Client: An isoleucine near the target's tail stands out, surrounded by my binder's hydrophobic side chains. The target is small ribosomal subunit protein bS6 from Chlorobiaceae.

Target: METNKLYECTLIIDGGLQDEAIAAAMALVQRVITEKGGSISSVLEIGRRKTAYPIKKKTIGYYAHIEFTAATSVIAEVEKVIRYEEDLLRYLIIHLTSALLEMRKRVEKYSVVIGSPEDSALAEAAAASDTVAK

Starting minibinder: GRLADVELRVGDRAVRLEVPAEAVRPDRQVLELWVQVPADLELTALYVRGRRRPPIFVPEPSDDPDRATYRVIDELTRADLDR

Co-folded model of the target and the binder:
Amino acid sequence: METNKLYECTLIIDGGLQDEAIAAAMALVQRVITEKGGSISSVLEIGRRKTAYPIKKKTIGYYAHIEFTAATSVIAEVEKVIRYEEDLLRYLIIHLTSALLEMRKRVEKYSVVIGSPEDSALAEAAAASDTVAK
Amino acid sequence: GRLADVELRVGDRAVRLEVPAEAVRPDRQVLELWVQVPADLELTALYVRGRRRPPIFVPEPSDDPDRATYRVIDELTRADLDR
């Protein structure tokens, strides 16, 4: 007996496409998941965003998350199909373990702020001037 | 607590992150962090315990135009998926 596990598929679709083409790419991925035996429980469409760095020379991506349950063997079958989809810039499927879901409840603990070089230099200078060790 | 050895490439700098060690444990199979950076800098690479990773950087909403927030997602053990 196979056990179903919860997965999250993160998609980055070419954001330069027309809305209809983006919807078609979204529909394709969802259809592949269900045809291979998965059951979709949630779809979150983030929308068009500037990418953190160019992906295949594209600077705008359409970001979405698809949560689904499936037997582990289904993941490889889904990936075999979607890895050749031209309109997908990137995808990643992860197993949503209970440990990961618990971590998500504590976003602040797993949040990091990176300052600018100027802010860091000012903070270091201020800390040095506040030292009263003698 | 204990902190993990996690490093991001931000613009042309390498920035070491202070994250709890449990965020990068192999038995969790997934790293997930929220990182806020100056909006004019690119996030191009992630290193975990000295190894370059292939993460996804997912932009999150931000009210501050000088800053960008990214959710960093990486699968930490590919051995369970590679045969």
């Amino acid at each position: 007996m196979e056990t179903n596990k919860l997965y999250e598929c993160t998609l980055i679709i070419d954001g330069g496409l027309q809305d209809e083409a983006i919807a078609a790419a979204m529909a394709l991925v969802q259809r592949v998941i269900t045809e291979k035996g998965g059951s979709i429980s949630s779809v979150l469409e983030i929308g068009r965003r500037k990418t953190a760095y160019p992906i295949k020379k594209k600077t705008i991506g359409y970001y979405a998350h698809i949560e689904f349950t499936a037997a582990t063997s289904v993941i490889a079958e889904v990936e075999k199909v979607i890895r050749y989809e031209e309109d997908l810039l990137r995808y990643l499927i992860i197993h949503l373990t209970s440990a990961l879901l618990e971590m998500r409840k504590r976003v602040e603990k797993y949040s990091v702020v990176i300052g600018s070089p100027e802010d860091s230099a000012l903070a270091e200078a201020a800390a040095a001037s506040d030292t009263v060790a003698k | 607590g204990r902190l993990a050895d996690v490093e991001l490439r931000v613009g042309d700098r390498a920035v070491r992150l202070e994250v709890p060690a449990e965020a990068v444990r192999p038995d969790r199979q997934v790293l997930e962090l929220w990182v806020q950076v100056p909006a004019d800098l690119e996030l191009t690479a992630l290193y975990v315990r000295g190894r370059r990773r292939p993460p996804i950087f997912v932009p999150e909403p931000s009210d501050d135009p000088d800053r960008a927030t990214y959710r960093v997602i990486d699968e930490l053990t590919r051995a369970d998926l590679d045969r």

Consultant: That is target I114. Every structure and outcome here is computed, and no binding has been measured.

Client: Binder I56 rests against target T10, R90 and L92, and binder Y70 against target A52. With I56T and Y70L, would predicted binding stay the same?

Consultant: No, it would fall sharply, leaving no reliable pose. The smaller side chains may cover those patches poorly. The start remains the incumbent, the design each step builds on until something beats it.

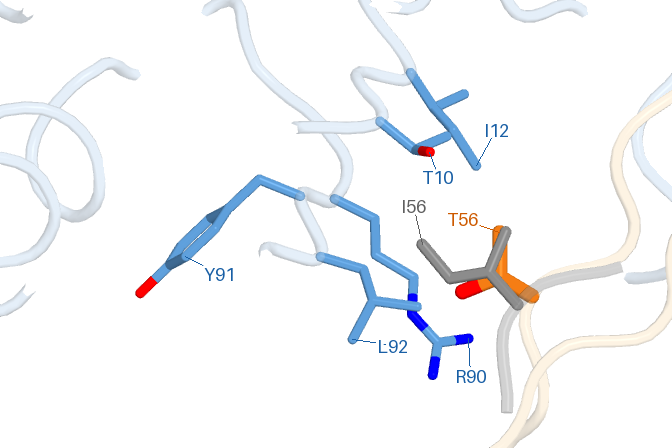
I56T near target T10, R90 and L92, with the old side chain gray, the new one orange and target residues blue. Only one of the repeated predictions is pictured each time, with dashes for its possible hydrogen bonds; the text counts only contacts that most of the models share.

Client: Binder Q36 pairs backbones with target V112 and I114, and binder L43 with target A52. What is predicted for Q36M, L43V and I56A?

Consultant: Decline, and a large one. The binder has no dependable placement. Alanine probably underfills the patch at position 56, though the other changes may contribute.

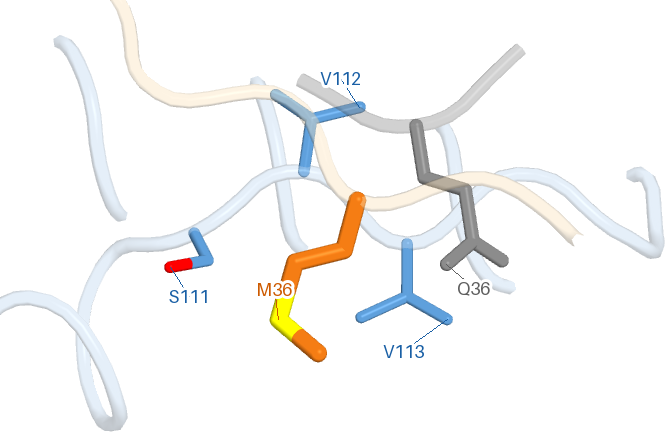
Q36M beside target S111, V112 and V113.

Client: Binder V15 touches target I114, and binder R28 target M103. Do V15L, R28F and Y70L make a weaker binder?

Consultant: Yes, far weaker in the prediction, with an uncertain pose. Y70L recurs in a failed design, hinting that the ring matters, but it is not isolated.

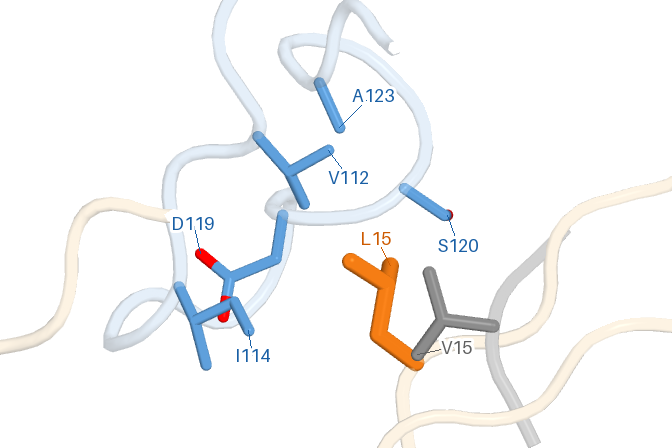
V15L near target V112 and I114.

Client: Binder R13 meets target P117. Would R13L with I56L improve, impair or maintain binding?

Consultant: It is predicted to impair it. Binder L13 finds no steady partner, while L56 keeps target T10 and L92 but loses R90. Isoleucine's shape may fit better.

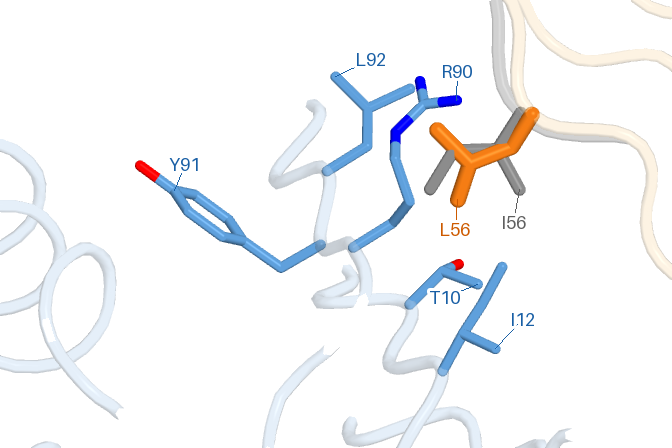
I56L against target T10, R90 and L92.

Client: Binder P20 lies against target Y110. With P20E, plus Q36S and L43I at the backbone pairings, would binding stay the same?

Consultant: No, predicted binding would increase, making this the incumbent. Binder E20 and S36 keep the old contacts, I43 adds packing against target A52, and binder V24 reaches target H95 and T97. Backbone pairing plausibly tolerates new side chains, but no single change earns the credit.

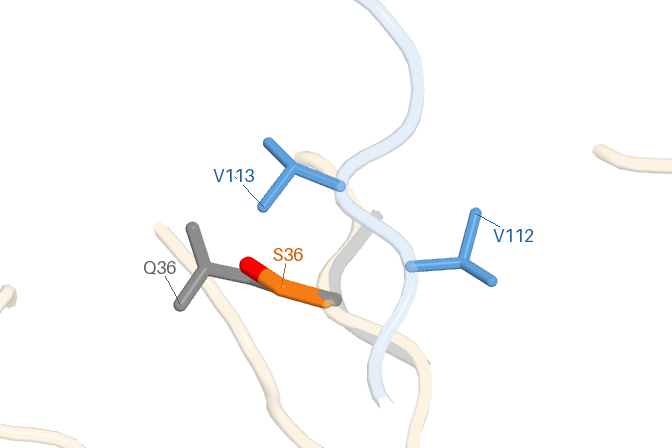
Q36S beside target V112 and V113.

Client: Binder E42 grazes target A52 and P54, and binder F57 covers target A52 and Y53. Your prediction for E42R with F57E?

Consultant: Decline, a steep one. Binder R42 brushes target K50, binder E57 keeps only target A52, and binder I43 loses its backbone bond. A carboxylate probably replaces a ring poorly on this nonpolar patch.

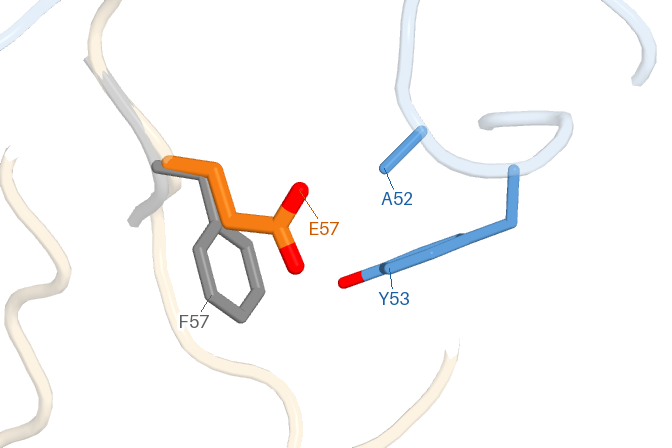
F57E near target A52 and Y53.

Client: Binder E22 touches target L100, and binder V37 target I114. Binder W34 lies along target R104, V107, Y110 and S111. Do E22Q, W34Y and V37R weaken binding?

Consultant: Yes, in the prediction. Binder Q22 adds target A99 and binder R37 keeps its partner, but Y34 loses target R104 and Y110, including a backbone bond to the latter. Frayed strand pairing may contribute.

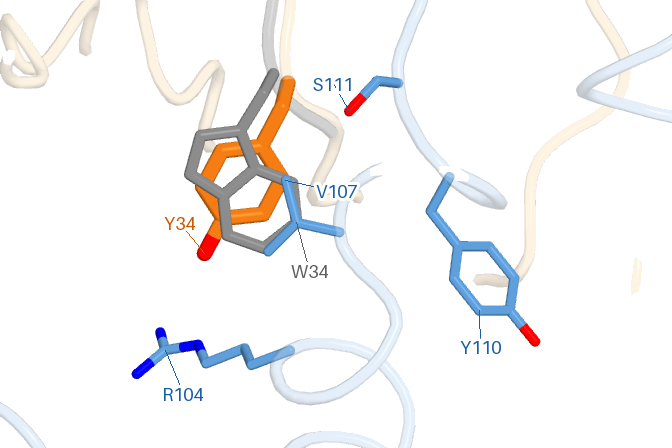
W34Y near target R104, V107, Y110 and S111.

Client: Binder V24 bonds through its backbone to target H95 and touches T97. What do you estimate for V24N with W34L?

Consultant: A predicted improvement, and both changes enter the incumbent. Binder N24 bonds to the backbone of target H95, while binder L34 preserves pairing with target Y110 and V112. Binder R25 gains a salt bridge to target E79 and a bond to the I93 backbone. That polar network may explain the gain.

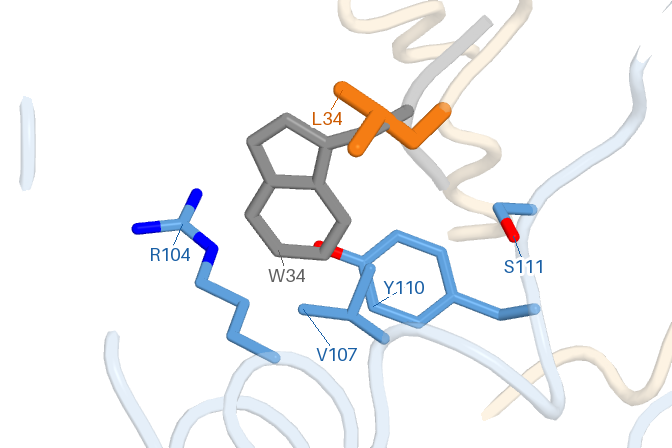
W34L near target R104, V107, Y110 and S111.

Client: Binder L8 touches target I114, binder L34 target Y110 and S111, and binder V35 skims target V112 and I114. Would L8Y, L34M and V35A leave binding unchanged?

Consultant: No, predicted binding would drop greatly, with no trustworthy pose. Adding bulk at 8 and removing it at 35 may distort the surface holding target I114.

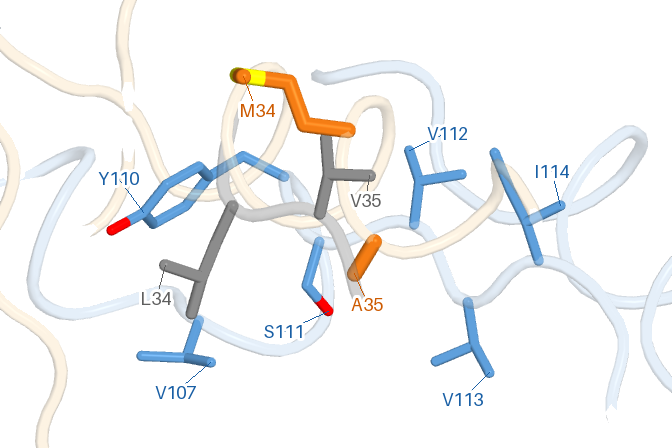
V35A and L34M, laid onto the earlier pose, near target Y110, V112 and I114.

Client: Binder V37 meets target I114, and binder E75 target L92. A verdict on V37Q with E75L?

Consultant: Decline, predicted to be severe. No convincing pose emerges. Glutamine may be too polar beside target I114.

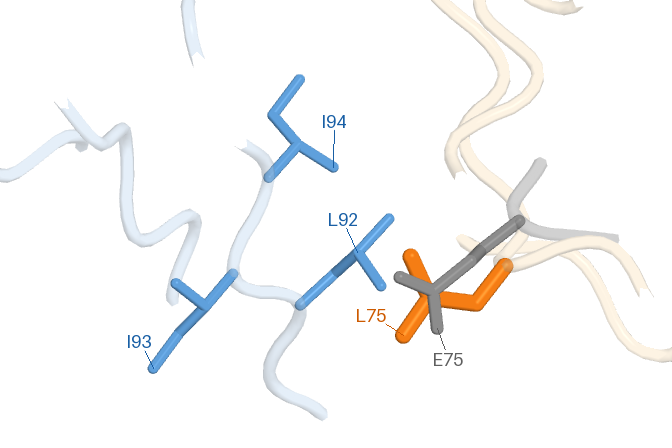
E75L, laid onto the earlier pose, near target L92 and I94.

Client: Binder P59 nestles against target R49 and Y63. Does P59F, with V35W at that glancing contact, weaken binding?

Consultant: Yes, greatly, by the prediction. The pose is unresolved, and either large ring could crowd the interface or disturb the fold.

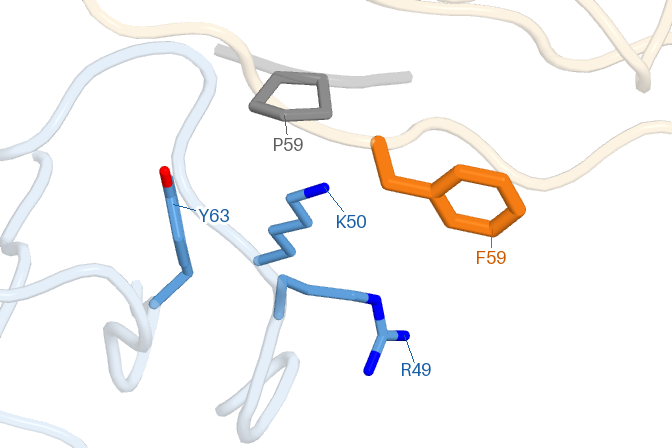
P59F near target R49, K50 and Y63.

Client: Binder Q29, D66 and R78 have no lasting target contact. Your estimate for Q29F, D66G and R78A?

Consultant: They likely maintain predicted binding. The replacements also stay clear of the target, which may be why. They are not carried forward.

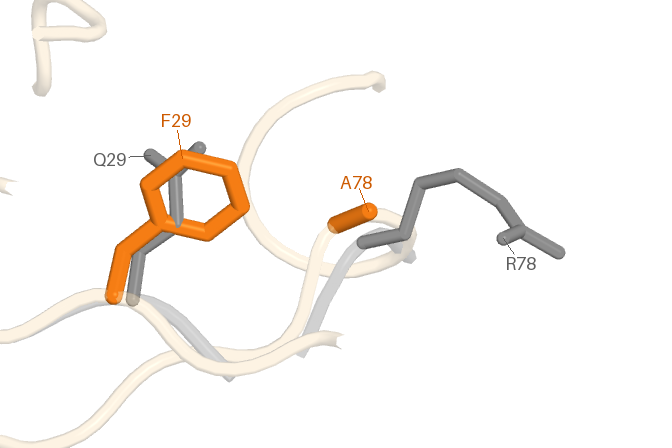
Q29F and R78A, with no target residue close enough to draw.

Client: Binder A23 grazes target T97. If A23P and E75L were the only differences from the incumbent, would binding hold?

Consultant: Yes, predicted binding stays about level, and neither is kept. Binder P23 still grazes target T97, and binder L75 touches target L92 and I94. This tolerance points to V37Q as the likelier culprit earlier.

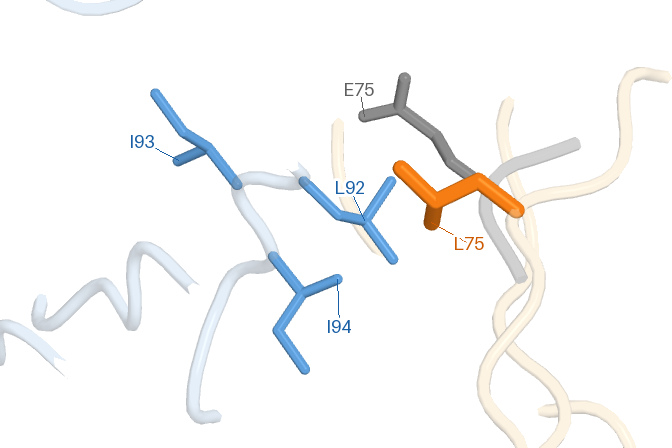
E75L beside target L92, I93 and I94.

Client: Binder S36 touches target V113, and binder R71 sits near the like charge of target R104. The effect of L34M, S36I and R71D?

Consultant: None, or nearly, in the prediction, so the incumbent stays. Binder I36 adds target S111, binder D71 has no steady contact, and M34 loses target Y110 while gaining V107. Gains and losses may cancel.

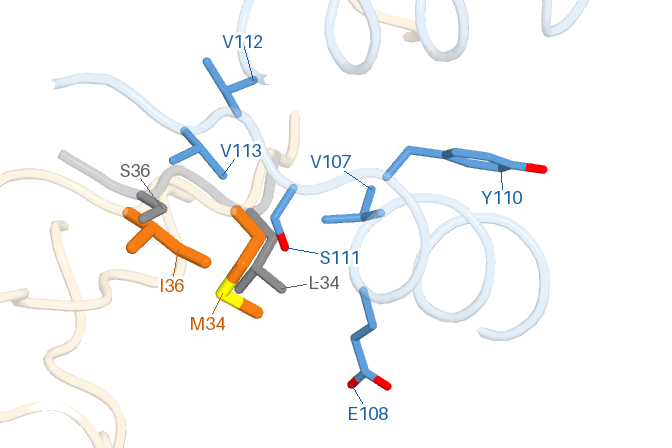
L34M and S36I along target V107, Y110, S111 and V113.

Client: Binder E18 just reaches target A133. Does E18D with L34F make a weaker binder?

Consultant: No, predicted binding is about unchanged, and neither is adopted. Binder D18 loses contact, while F34 touches target K109 and pairs with S111 and V112. The pairing seems able to adjust.

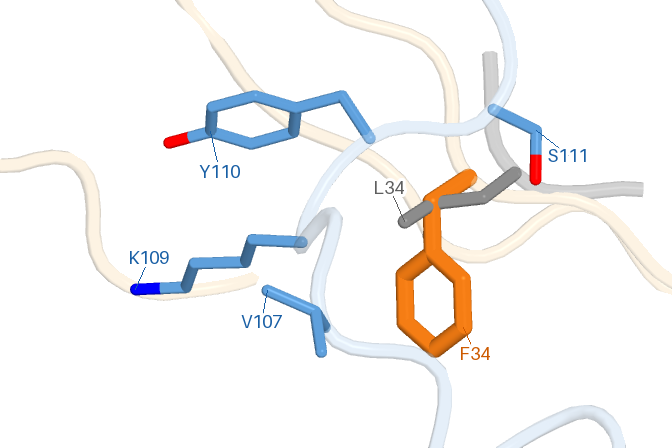
L34F near target K109, Y110 and S111.

Client: Binder V19 has no steady partner, and N24 bonds to the backbone of target H95. Your estimate for V19A, N24D and L34Y?

Consultant: Predicted binding is badly impaired, and the pose shifts. Binder D24 bonds to target H95 but no longer to its backbone, binder R25 loses target I93, and binder Y34 loses target Y110. Aspartate lacks asparagine's hydrogen-bond donor, which may matter, though tyrosine at 34 is again suspect.

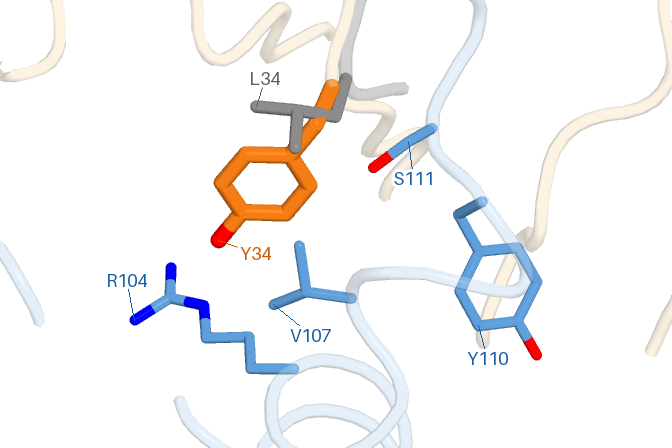
L34Y near target V107, Y110 and S111.

Client: Binder I73 rests on target L92. Would binding hold with I73W, plus L8V by target I114 and R71P by target R104?

Consultant: No, it is predicted to plunge, with no credible placement. Proline may break the binder's strand, and tryptophan may not fit.

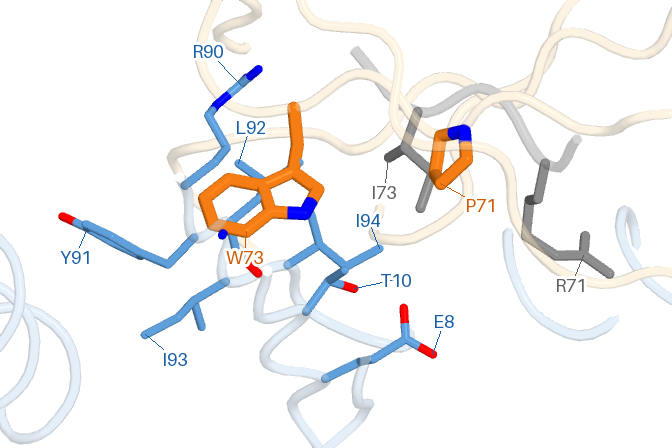
I73W and R71P, laid onto the earlier pose, near target E8, L92 and I94.

Client: Binder R25 holds target E79 and I93. Binder I43 now only brushes target A52 and Y53, and binder Y70 touches target A52. A verdict on R25L, I43W and Y70F?

Consultant: Decline, a large one in the prediction. The pose shifts, and binder L25 loses contact, although W43 meets target Y53 and P54 and binder F70 keeps its partner. Losing arginine's polar bonds is a plausible cause.

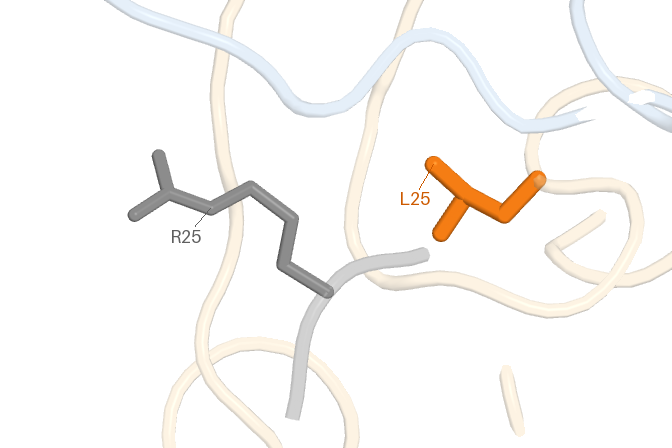
R25L, with the old binder laid onto the new pose and no target residue close enough to draw.

Client: Binder D66 and D74 make no steady target contact. Do D66G and D74S weaken binding?

Consultant: Yes, predicted binding is far weaker. Neither replacement engages the target, and the contacts do not explain it. D66G was tolerated in an earlier step, so suspicion falls on D74S or the combination.

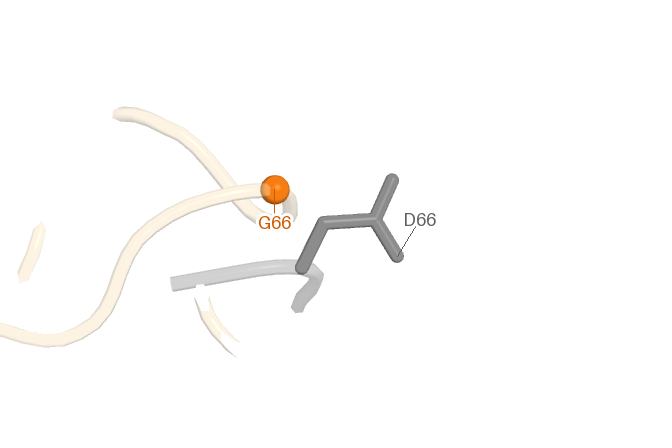
D66G, with no target residue close enough to draw.

Client: Which design comes out best?

Consultant: The incumbent carrying P20E, V24N, W34L, Q36S and L43I, predicted to bind far better than the start.

Its sequence: GRLADVELRVGDRAVRLEVEAEANRPDRQVLELLVSVPADLEITALYVRGRRRPPIFVPEPSDDPDRATYRVIDELTRADLDR

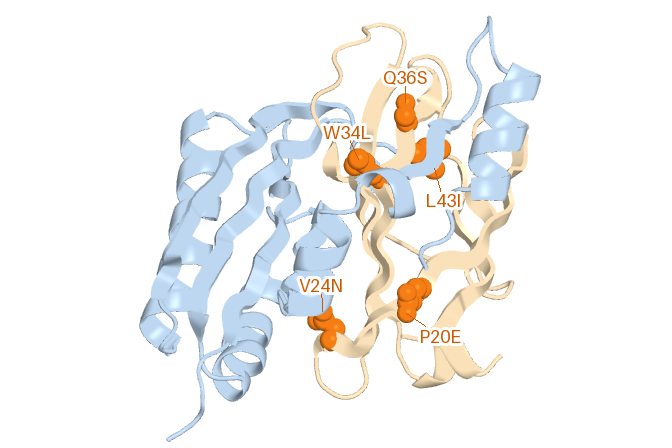
The final complex, with the target pale blue, the binder pale orange and side chains that differ from the start as orange spheres.

Client: What does this target want from a binder?

Consultant: The predictions favor backbone pairing from binder 34 and 36 to target Y110, V112 and I114. Leucine and serine serve there, with some latitude. Around target I114, they favor modest aliphatic side chains: binder L8, V10, V15 and V37.

On the target's sheet and neighboring loop, they favor binder I56 against target T10, R90 and L92, aromatic rings at binder 57 and 70 by target A52, and binder P59 by target R49 and Y63. Binder N24 and R25 supply an amide for the backbone of target H95 and a positive charge for target E79.

They disfavor designs that shrink binder 56, put charge at 57 or polarity at 37, add large rings at 8, 35, 59 or 73, or strip the donors from 24 and 25. Those changes come in groups, so each warning is an inference, and even a residue away from the interface, such as binder D74, may be worth preserving.